# Changing a minibinder against a bacterial mannose-6-phosphate isomerase

The target is a bacterial mannose-6-phosphate isomerase of the cupin superfamily.

Target sequence: MKTNILQKFELFNDHWSPKIIGELNGQQLKLAKVKGDFVWHDHANEDELFLVYKGTLFLDFRDRETVELNPGDFYIVPKGVQHFPRTKNGMEVWLLLLEPASTKHTGEEKTELTVEECEWI

Starting binder sequence: PPLSEAMRRAIERLIERLERRAEALQAAQERLDEQGGEGGKPEERRLYRLLMRVFRAINQLQRALRQQ

Computed backbone of the complex, before any changes:
């Protein structure tokens, strides 16, 4: 089904709460609006693509130089790589993410430490 | 039905408390970083999950304020 990314961005105003807009080959396409600083984290079993649709995102790393992403830029954070997302001047940034459907599942286990499922829109 | 003025202010105050909680979680992680990574990934993963819950709560409350 044809999907318009801008129309999907108009469906939510949540920050730091990715929304699933499609799935292919076990990967999920997600949209997110983010603003300000996040925290250091990694994903043990998943590579994660960050593509900037609007605004400027910085990705700080412990083992490499900070990456600046402007509209049209993307970067793939390899699994296990600690990163710290933050937005330029605290402004809102619109992201497209691509990552496996099992980002919160490192196998079949569900625990109190498991991140909840992202919302489909 | 629309939110009362008192309910709106109560929600706004709760959002402010949650925002301060998010800042505290971020500050807690900075202290872990200063300790040279001794705490390791379990504590960072716990802080990450707590922060995601806080942001989700803030988003829900902000949505309630917008849906008059």
């Amino acid at each position: 089904m044809k999907t318009n990314i801008l129309q999907k961005f108009e469906l939510f105003n949540d920050h730091w709460s990715p929304k699933i807009i499609g799935e292919l080959n076990g990967q999920q396409l997600k949209l997110a609006k983010v603003k300000g600083d996040f925290v250091w984290h990694d994903h043990a079993n998943e590579d994660e693509l960050f593509l900037v649709y609007k605004g400027t995102l910085f990705l700080d790393f412990r083992d490499r130089e900070t990456v600046e992403l402007n509209p049209g830029d993307f970067y793939i954070v390899p699994k296990g790589v600690q990163h710290f997302p933050r937005t330029k001047n605290g402004m809102e940034v619109w992201l497209l993410l691509l990552e496996p459907a099992s980002t919160k599942h490192t196998g079949e286990e569900k625990t109190e430490l498991t991140v909840e499922e992202c919302e489909w829109i | 039905p629309p939110l009362s003025e008192a309910m709106r202010r109560a929600i706004e105050r709760l959002i402010e408390r949650l925002e301060r909680r998010a800042e505290a979680l971020q500050a807690a992680q900075e202290r872990l970083d200063e300790q040279g990574g001794e705490g390791g990934k379990p504590e960072e993963r716990r802080l990450y999950r707590l922060l995601m819950r806080v942001f989700r709560a803030i988003n829900q409350l902000q949505r309630a304020l917008r849906q008059q």

All structures and binding outcomes described here come from a structure prediction model, and none has been measured.

## Trial 1

In the binder's first helix, Gln26 hydrogen-bonds to the backbone of target Asp37 and Phe38 and rests against Val39, while binder Glu34 has no lasting contact. What does Gln26Lys + Glu34Asp do?

Result: Predicted binding is greatly improved, and this becomes the parent sequence. Lys26 keeps the contacts with target Asp37 and Val39, and Asp34 has no steady partner. Elsewhere, binder Glu44 gains packing against target Trp40, and binder Lys41 loses its salt bridge to target Asp42. These contacts do not explain the gain, and neither change can be credited alone.

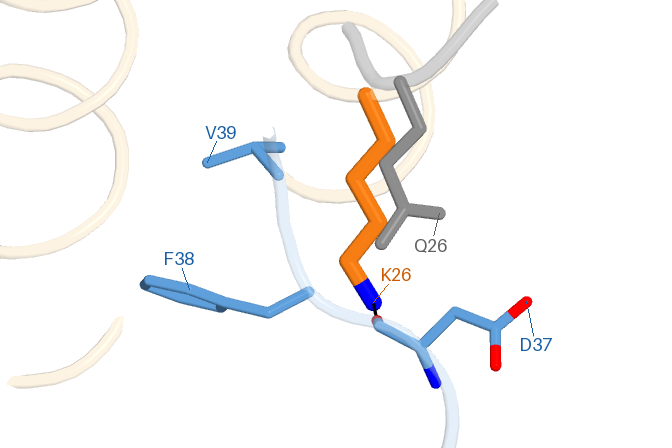
Gln26Lys, with the old side chain gray, the new one orange, and target Asp37, Phe38 and Val39 blue. Each close-up shows one of several predicted models, with close polar atoms joined by dashes; the text follows the consensus of the predictions, so the two can differ.

## Trial 2

Binder Gln29 lies against target Val39 and Trp40 and hydrogen-bonds to the Trp40 backbone, while its neighbor Glu30 has no steady contact. In the binder's loop, Lys41 touches target Asp42 and Gln82 and bonds to the Gly80 backbone. How does Gln29Ile + Glu30Asn + Lys41Asp fare?

Result: The variant is predicted to bind more tightly, and all three changes are carried forward. The binder shifts, Ile29 and Asn30 both meet target Val39, Asn30 takes over the bond to the Trp40 backbone, and Asp41 disengages. Binder Asp34 and Arg53 gain salt bridges to target Arg62 and Glu116, respectively, while binder Glu44 loses its hold. Dividing nonpolar packing and hydrogen bonding between two residues may suit this target loop.

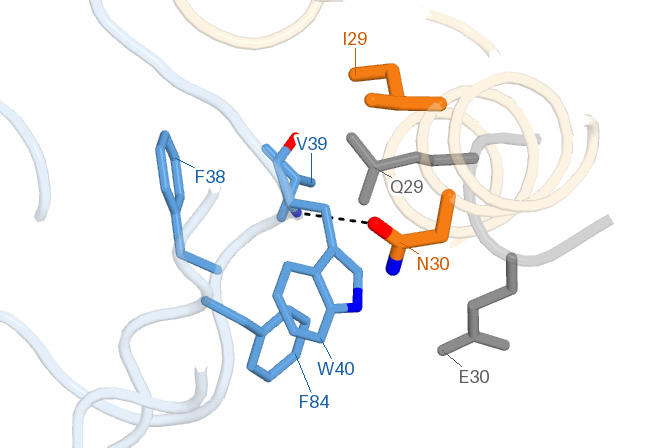
Gln29Ile + Glu30Asn beside target Phe38, Val39, Trp40 and Phe84.

## Trial 3

Binder Lys26 and Asn30 both touch target Val39 and bond to the nearby backbone, and binder Asp34 pairs with target Arg62. What follows from Lys26Tyr + Asn30Ala + Asp34Tyr?

Result: Predicted binding is sharply reduced, and the parent sequence stays. The binder cannot be placed reliably, so its new contacts are unknown. Replacing three polar partners at once may leave the first helix poorly anchored.

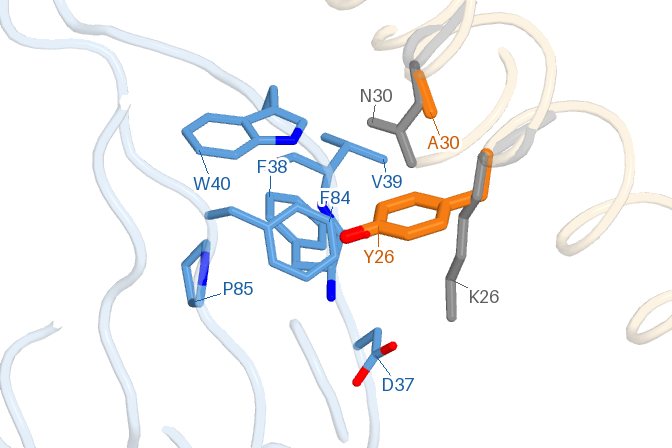
Lys26Tyr + Asn30Ala laid onto the parent's pose, with target Asp37, Phe38, Val39 and Trp40.

## Trial 4

Tyr48, in the binder's second helix, sits against target Phe38 and Val39. What is the effect of Tyr48Leu?

Result: Predicted binding is essentially unchanged, and Tyr48 is retained. Leu48 reaches only target Phe38, and the salt bridge from binder Arg53 to target Glu116 disappears. A nonpolar side chain without a ring appears sufficient here.

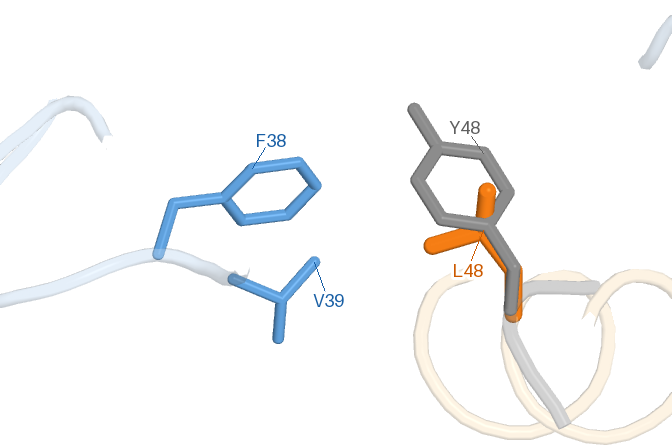
Tyr48Leu next to target Phe38 and Val39.

## Trial 5

Binder Met52 also leans on target Phe38. How does Met52Arg compare with the parent sequence?

Result: It is a far poorer predicted binder and is dropped. No trustworthy arrangement of the complex emerges. Methionine probably gives the target's aromatic ring a flexible, nonpolar cover, whereas arginine would bring a charge that is costly to bury.

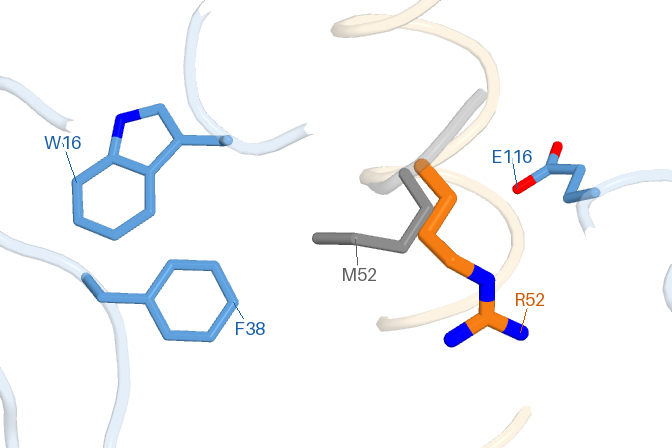
Met52Arg laid onto the parent's pose, with target Trp16, Phe38 and Glu116.

## Trial 6

Binder Phe55 contacts two aromatic target residues, Trp16 and Phe38. What happens with Phe55Arg?

Result: Predicted affinity is much lower, so Phe55 stays. Arg55 hydrogen-bonds to the backbone of target His15 but gives up both rings. Although contacts appear elsewhere, binder Asn30 loses its backbone bond, and binder Asp34 and Arg53 lose their salt bridges. New polar contacts seem unable to replace the aromatic packing.

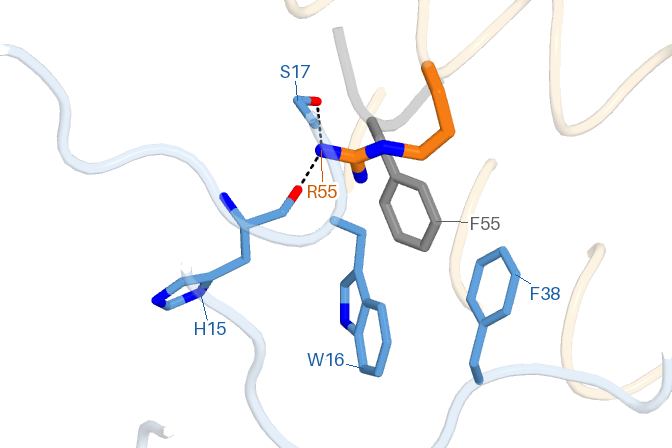
Phe55Arg among target His15, Trp16, Ser17 and Phe38.

## Trial 7

Binder Asp34 forms a salt bridge with target Arg62. What does Asp34Trp do?

Result: The predicted effect is strongly negative, and the change is discarded. Trp34 finds no stable partner, binder Asp33 comes off target Trp40, and binder Arg53 parts from target Glu116. In this pose a small acid probably suits the target's arginine better than a bulky, neutral ring does.

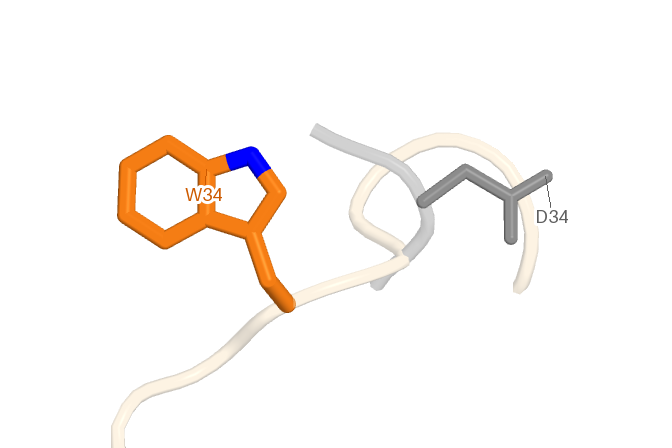
Asp34Trp with the old binder laid onto the new pose and no target residue close enough to draw.

## Trial 8

The backbone of Gly39, in the binder's loop, hydrogen-bonds to target Asp42, and binder Glu44 only grazes target Trp40. How does Gly39Ala + Glu44Gln turn out?

Result: Predicted affinity is about the same, and the parent sequence stands. Ala39 is left with a faint contact to target Asp42, and Gln44 still just brushes Trp40. Neither the loop's hydrogen bond nor the charge at binder position 44 seems essential.

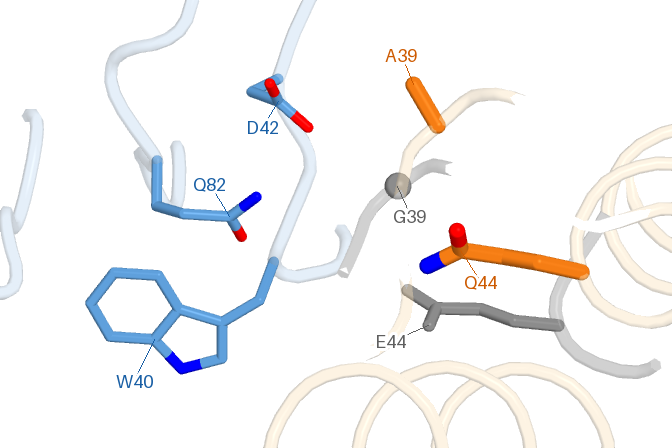
Gly39Ala + Glu44Gln near target Trp40, Asp42 and Gln82.

## Trial 9

Binder Asn30 rests on target Val39 and hydrogen-bonds to the Trp40 backbone. What comes of Asn30Leu?

Result: The variant is predicted to bind much more weakly and is set aside. Leu30 holds no steady contact, and the bridge from binder Asp34 to target Arg62 is lost too. Leucine is close to asparagine in size, but its side chain cannot hydrogen-bond, which suggests that the amide helps position this helix.

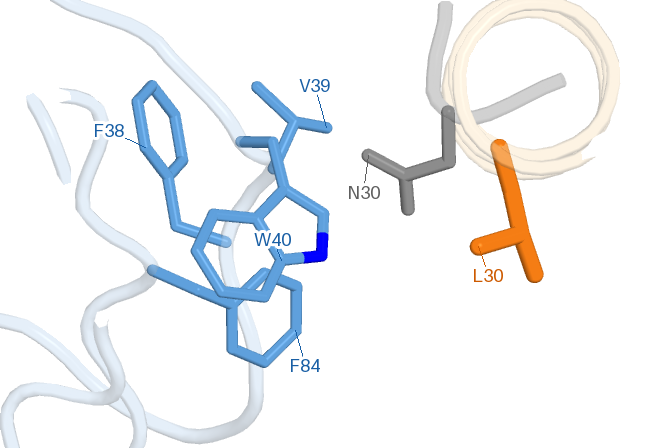
Asn30Leu with target Phe38, Val39, Trp40 and Phe84.

## Trial 10

Binder Arg53 pairs with target Glu116, while binder Asn59 touches target Asp14 and bonds to the His15 backbone. What is the outcome of Arg53Ile + Asn59Ala?

Result: Predicted binding is greatly reduced, and neither change is kept. The binder adopts a different pose, with Ile53 unengaged and Ala59 skimming target Trp40 and His41. The original polar contacts may help orient the second helix, though their separate contributions are unresolved.

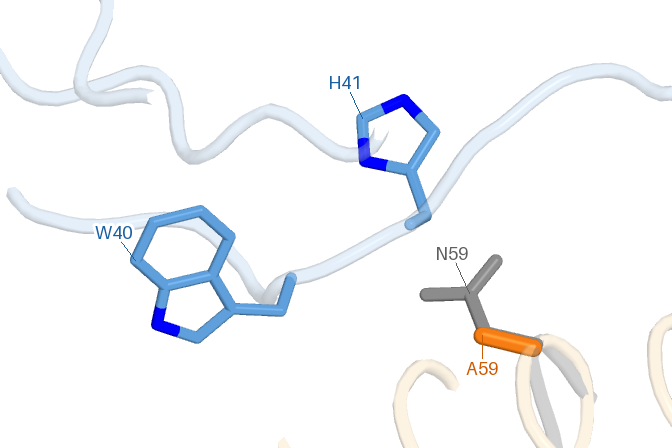
Asn59Ala near target Trp40 and His41, with the old binder laid onto the new pose.

## Trial 11

Binder Arg49 lies against target Leu113 and binder Met52 against target Phe38, while binder Arg56 has no consistent partner. How does Arg49Ala + Met52His + Arg56Glu fare?

Result: This is a much poorer predicted binder, with no reliable placement on the target, and the parent sequence remains. A more polar residue at position 52 could be responsible, in line with Trial 5. Lost packing at position 49, or an acid brought near target Glu116, could also contribute.

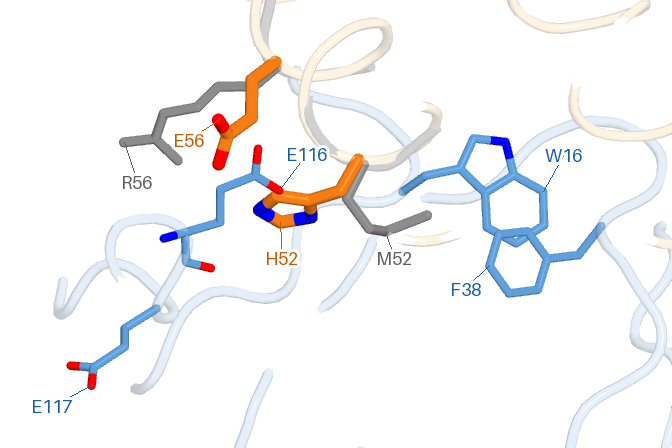
Met52His + Arg56Glu laid onto the parent's pose, with target Trp16, Phe38, Glu116 and Glu117.

## Trial 12

Binder Arg49 meets target Leu113, and binder Phe55 meets target Trp16 and Phe38. What does Arg49Val + Phe55Asp do?

Result: Predicted affinity is far lower, and the pair is dropped. Val49 preserves the contact with target Leu113, but Asp55 scarcely reaches Trp16. Loss of the ring is the likelier cause, since a charged residue at position 55 was enough to reduce predicted binding in Trial 6.

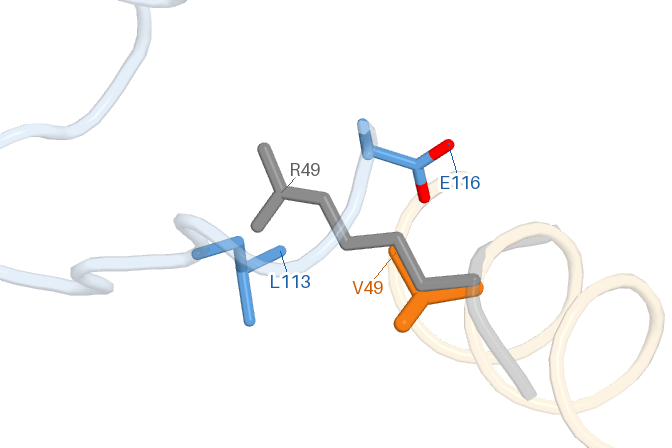
Arg49Val beside target Leu113 and Glu116.

## Trial 13

Binder Asn30 engages target Val39 and the Trp40 backbone, while binder Arg49 and Arg53 contact target Leu113 and Glu116, respectively. What follows from Asn30Phe + Arg49Leu + Arg53His?

Result: The predicted effect is large and negative, so the parent sequence holds. Phe30 lies against target Trp40 without the hydrogen bond, Leu49 keeps its contact with target Leu113, and His53 makes only glancing contacts. As in Trial 9, binder Asp34 loses its salt bridge, which points to the removal of Asn30 without isolating it.

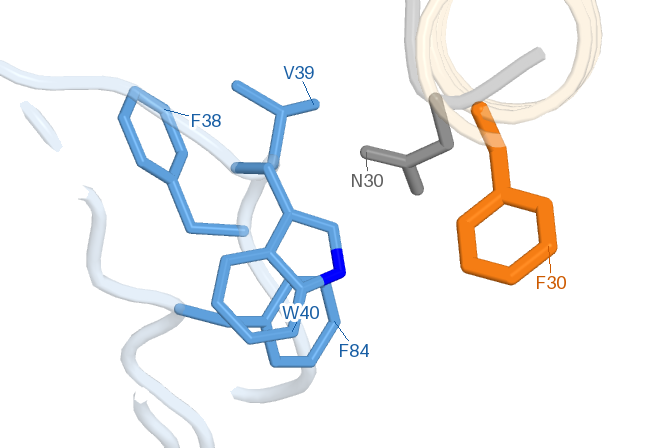
Asn30Phe among target Phe38, Val39, Trp40 and Phe84.

## Trial 14

Binder Asp33 sits against target Trp40 and forms a salt bridge with target Arg62. What is the effect of Asp33Ala?

Result: Predicted binding is improved, and Ala33 joins the parent sequence. It only lightly touches target Trp40, Arg62 and Gln82, so the contacts do not explain the gain. Alanine favors helices, and with binder Asp34 already paired to target Arg62, a second acid may be unnecessary.

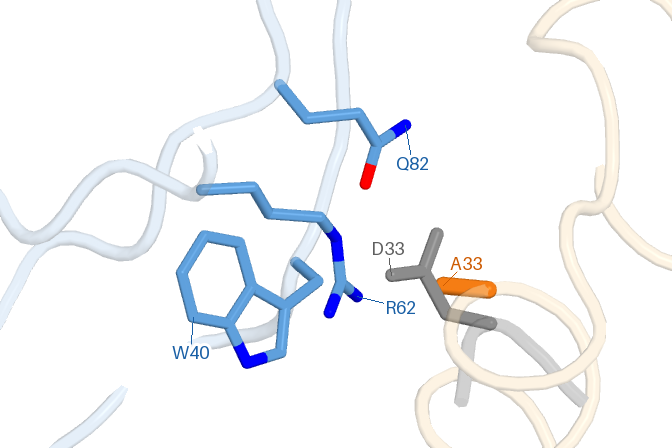
Asp33Ala with target Trp40, Arg62 and Gln82.

## Trial 15

Binder Ala33 brushes target Trp40, Arg62 and Gln82, and binder Asn59 engages target Asp14 and the His15 backbone. How does Ala33Phe + Asn59Phe compare?

Result: The design is predicted to bind far more weakly and is not kept. Phe33 settles against target Trp40 and Gln82, and Phe59 against target Phe12, Asp14, Lys19 and Glu119. The binder shifts, however, losing the bond to target His15, and its Arg63 and Arg66 let go of target Asp14 and Asn13. The added bulk may displace polar contacts worth more than the new packing.

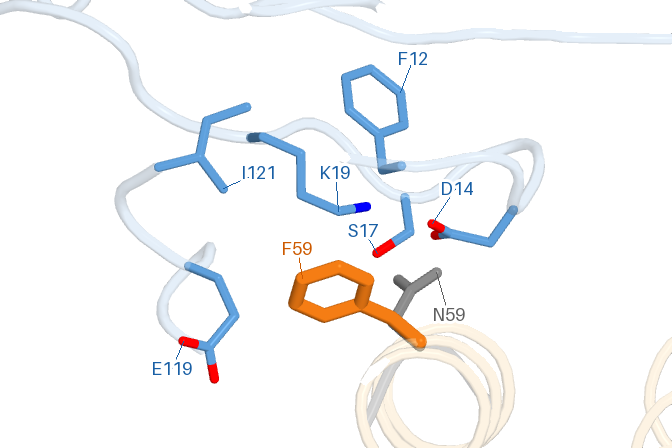
Asn59Phe near target Phe12, Asp14, Lys19 and Glu119, with the old binder laid onto the new pose.

## Trial 16

Arg45, in the binder's second helix, has no steady contact with the target. What happens with Arg45Lys?

Result: Predicted binding is roughly unchanged, and Arg45 stays. Lys45 is likewise unengaged, so exchanging one positive side chain for another probably alters little.

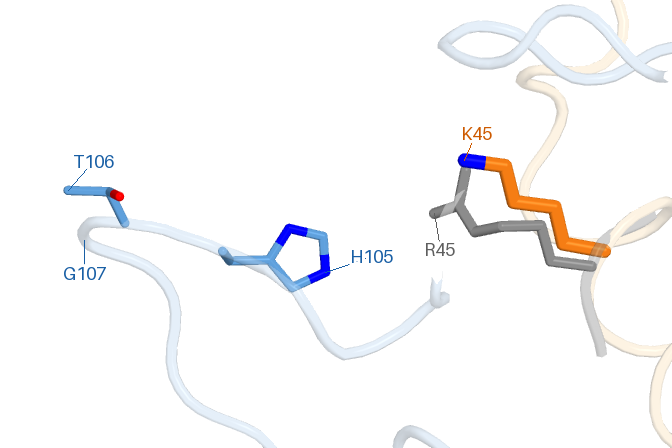
Arg45Lys with target His105, Thr106 and Gly107.

## Trial 17

Neither Pro1, at the binder's tip, nor Arg8, in its first helix, holds a contact with the target. What does Pro1Gly + Arg8Lys do?

Result: Predicted affinity stays about level, and the parent sequence is retained. Neither new residue engages the target. Binder Arg53 loses its bridge to target Glu116, suggesting, as in Trial 4, that this pairing is dispensable.

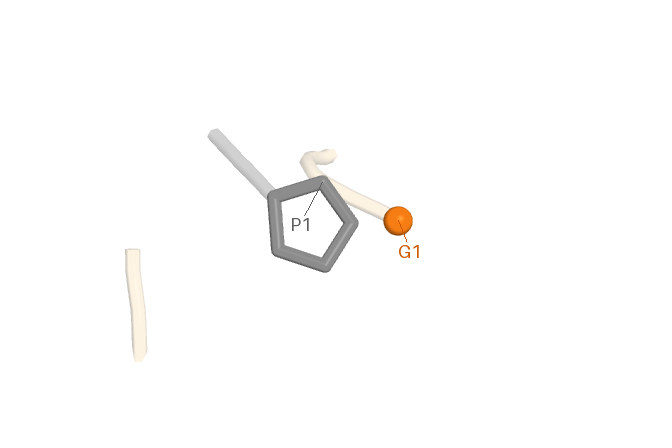
Pro1Gly, with no target residue near enough to draw.

## What the predictions favor

The best design comes from Trial 14 and carries Gln26Lys + Gln29Ile + Glu30Asn + Asp33Ala + Glu34Asp + Lys41Asp. It is a far better predicted binder than the start, with a confidently modelled interface.

Final binder sequence: PPLSEAMRRAIERLIERLERRAEALKAAINRLADQGGEGGDPEERRLYRLLMRVFRAINQLQRALRQQ

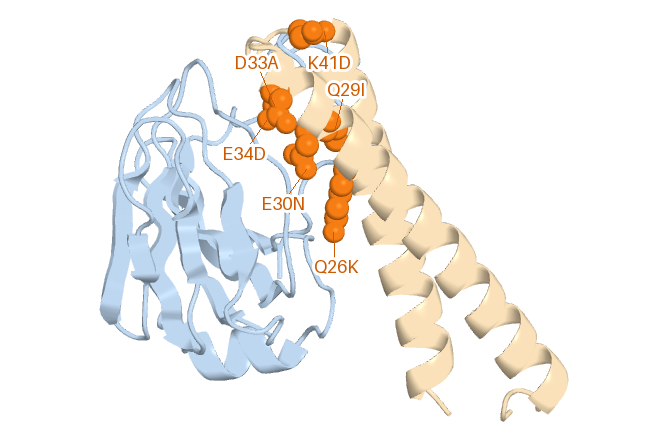
The final complex, with the target pale blue, the binder pale orange and side chains that differ from the start as orange spheres.

On the binder's second helix, the predictions favor nonpolar cover for target Phe38 and Trp16: Phe55, Met52, and either tyrosine or leucine at position 48. Polar contacts border this patch. Binder Asn59 bonds to the target His15 backbone, Arg63 pairs with target Asp14, and Arg66 rests on target Asn13. Binder Arg53 and Arg56 both pair with target Glu116, although none of these bordering residues is tested alone.

On the first helix, they favor Asn30 for its bond to the target Trp40 backbone, a small Ala33, and an acidic Asp34 facing target Arg62. Binder Lys26 and Ile29 cover target Val39, with Lys26 also bonding to the target Asp37 backbone.

The changes to avoid are a charge at binder position 52 or 55, a nonpolar replacement for Asn30, a large aromatic at 34, and aromatics at 33 and 59 together.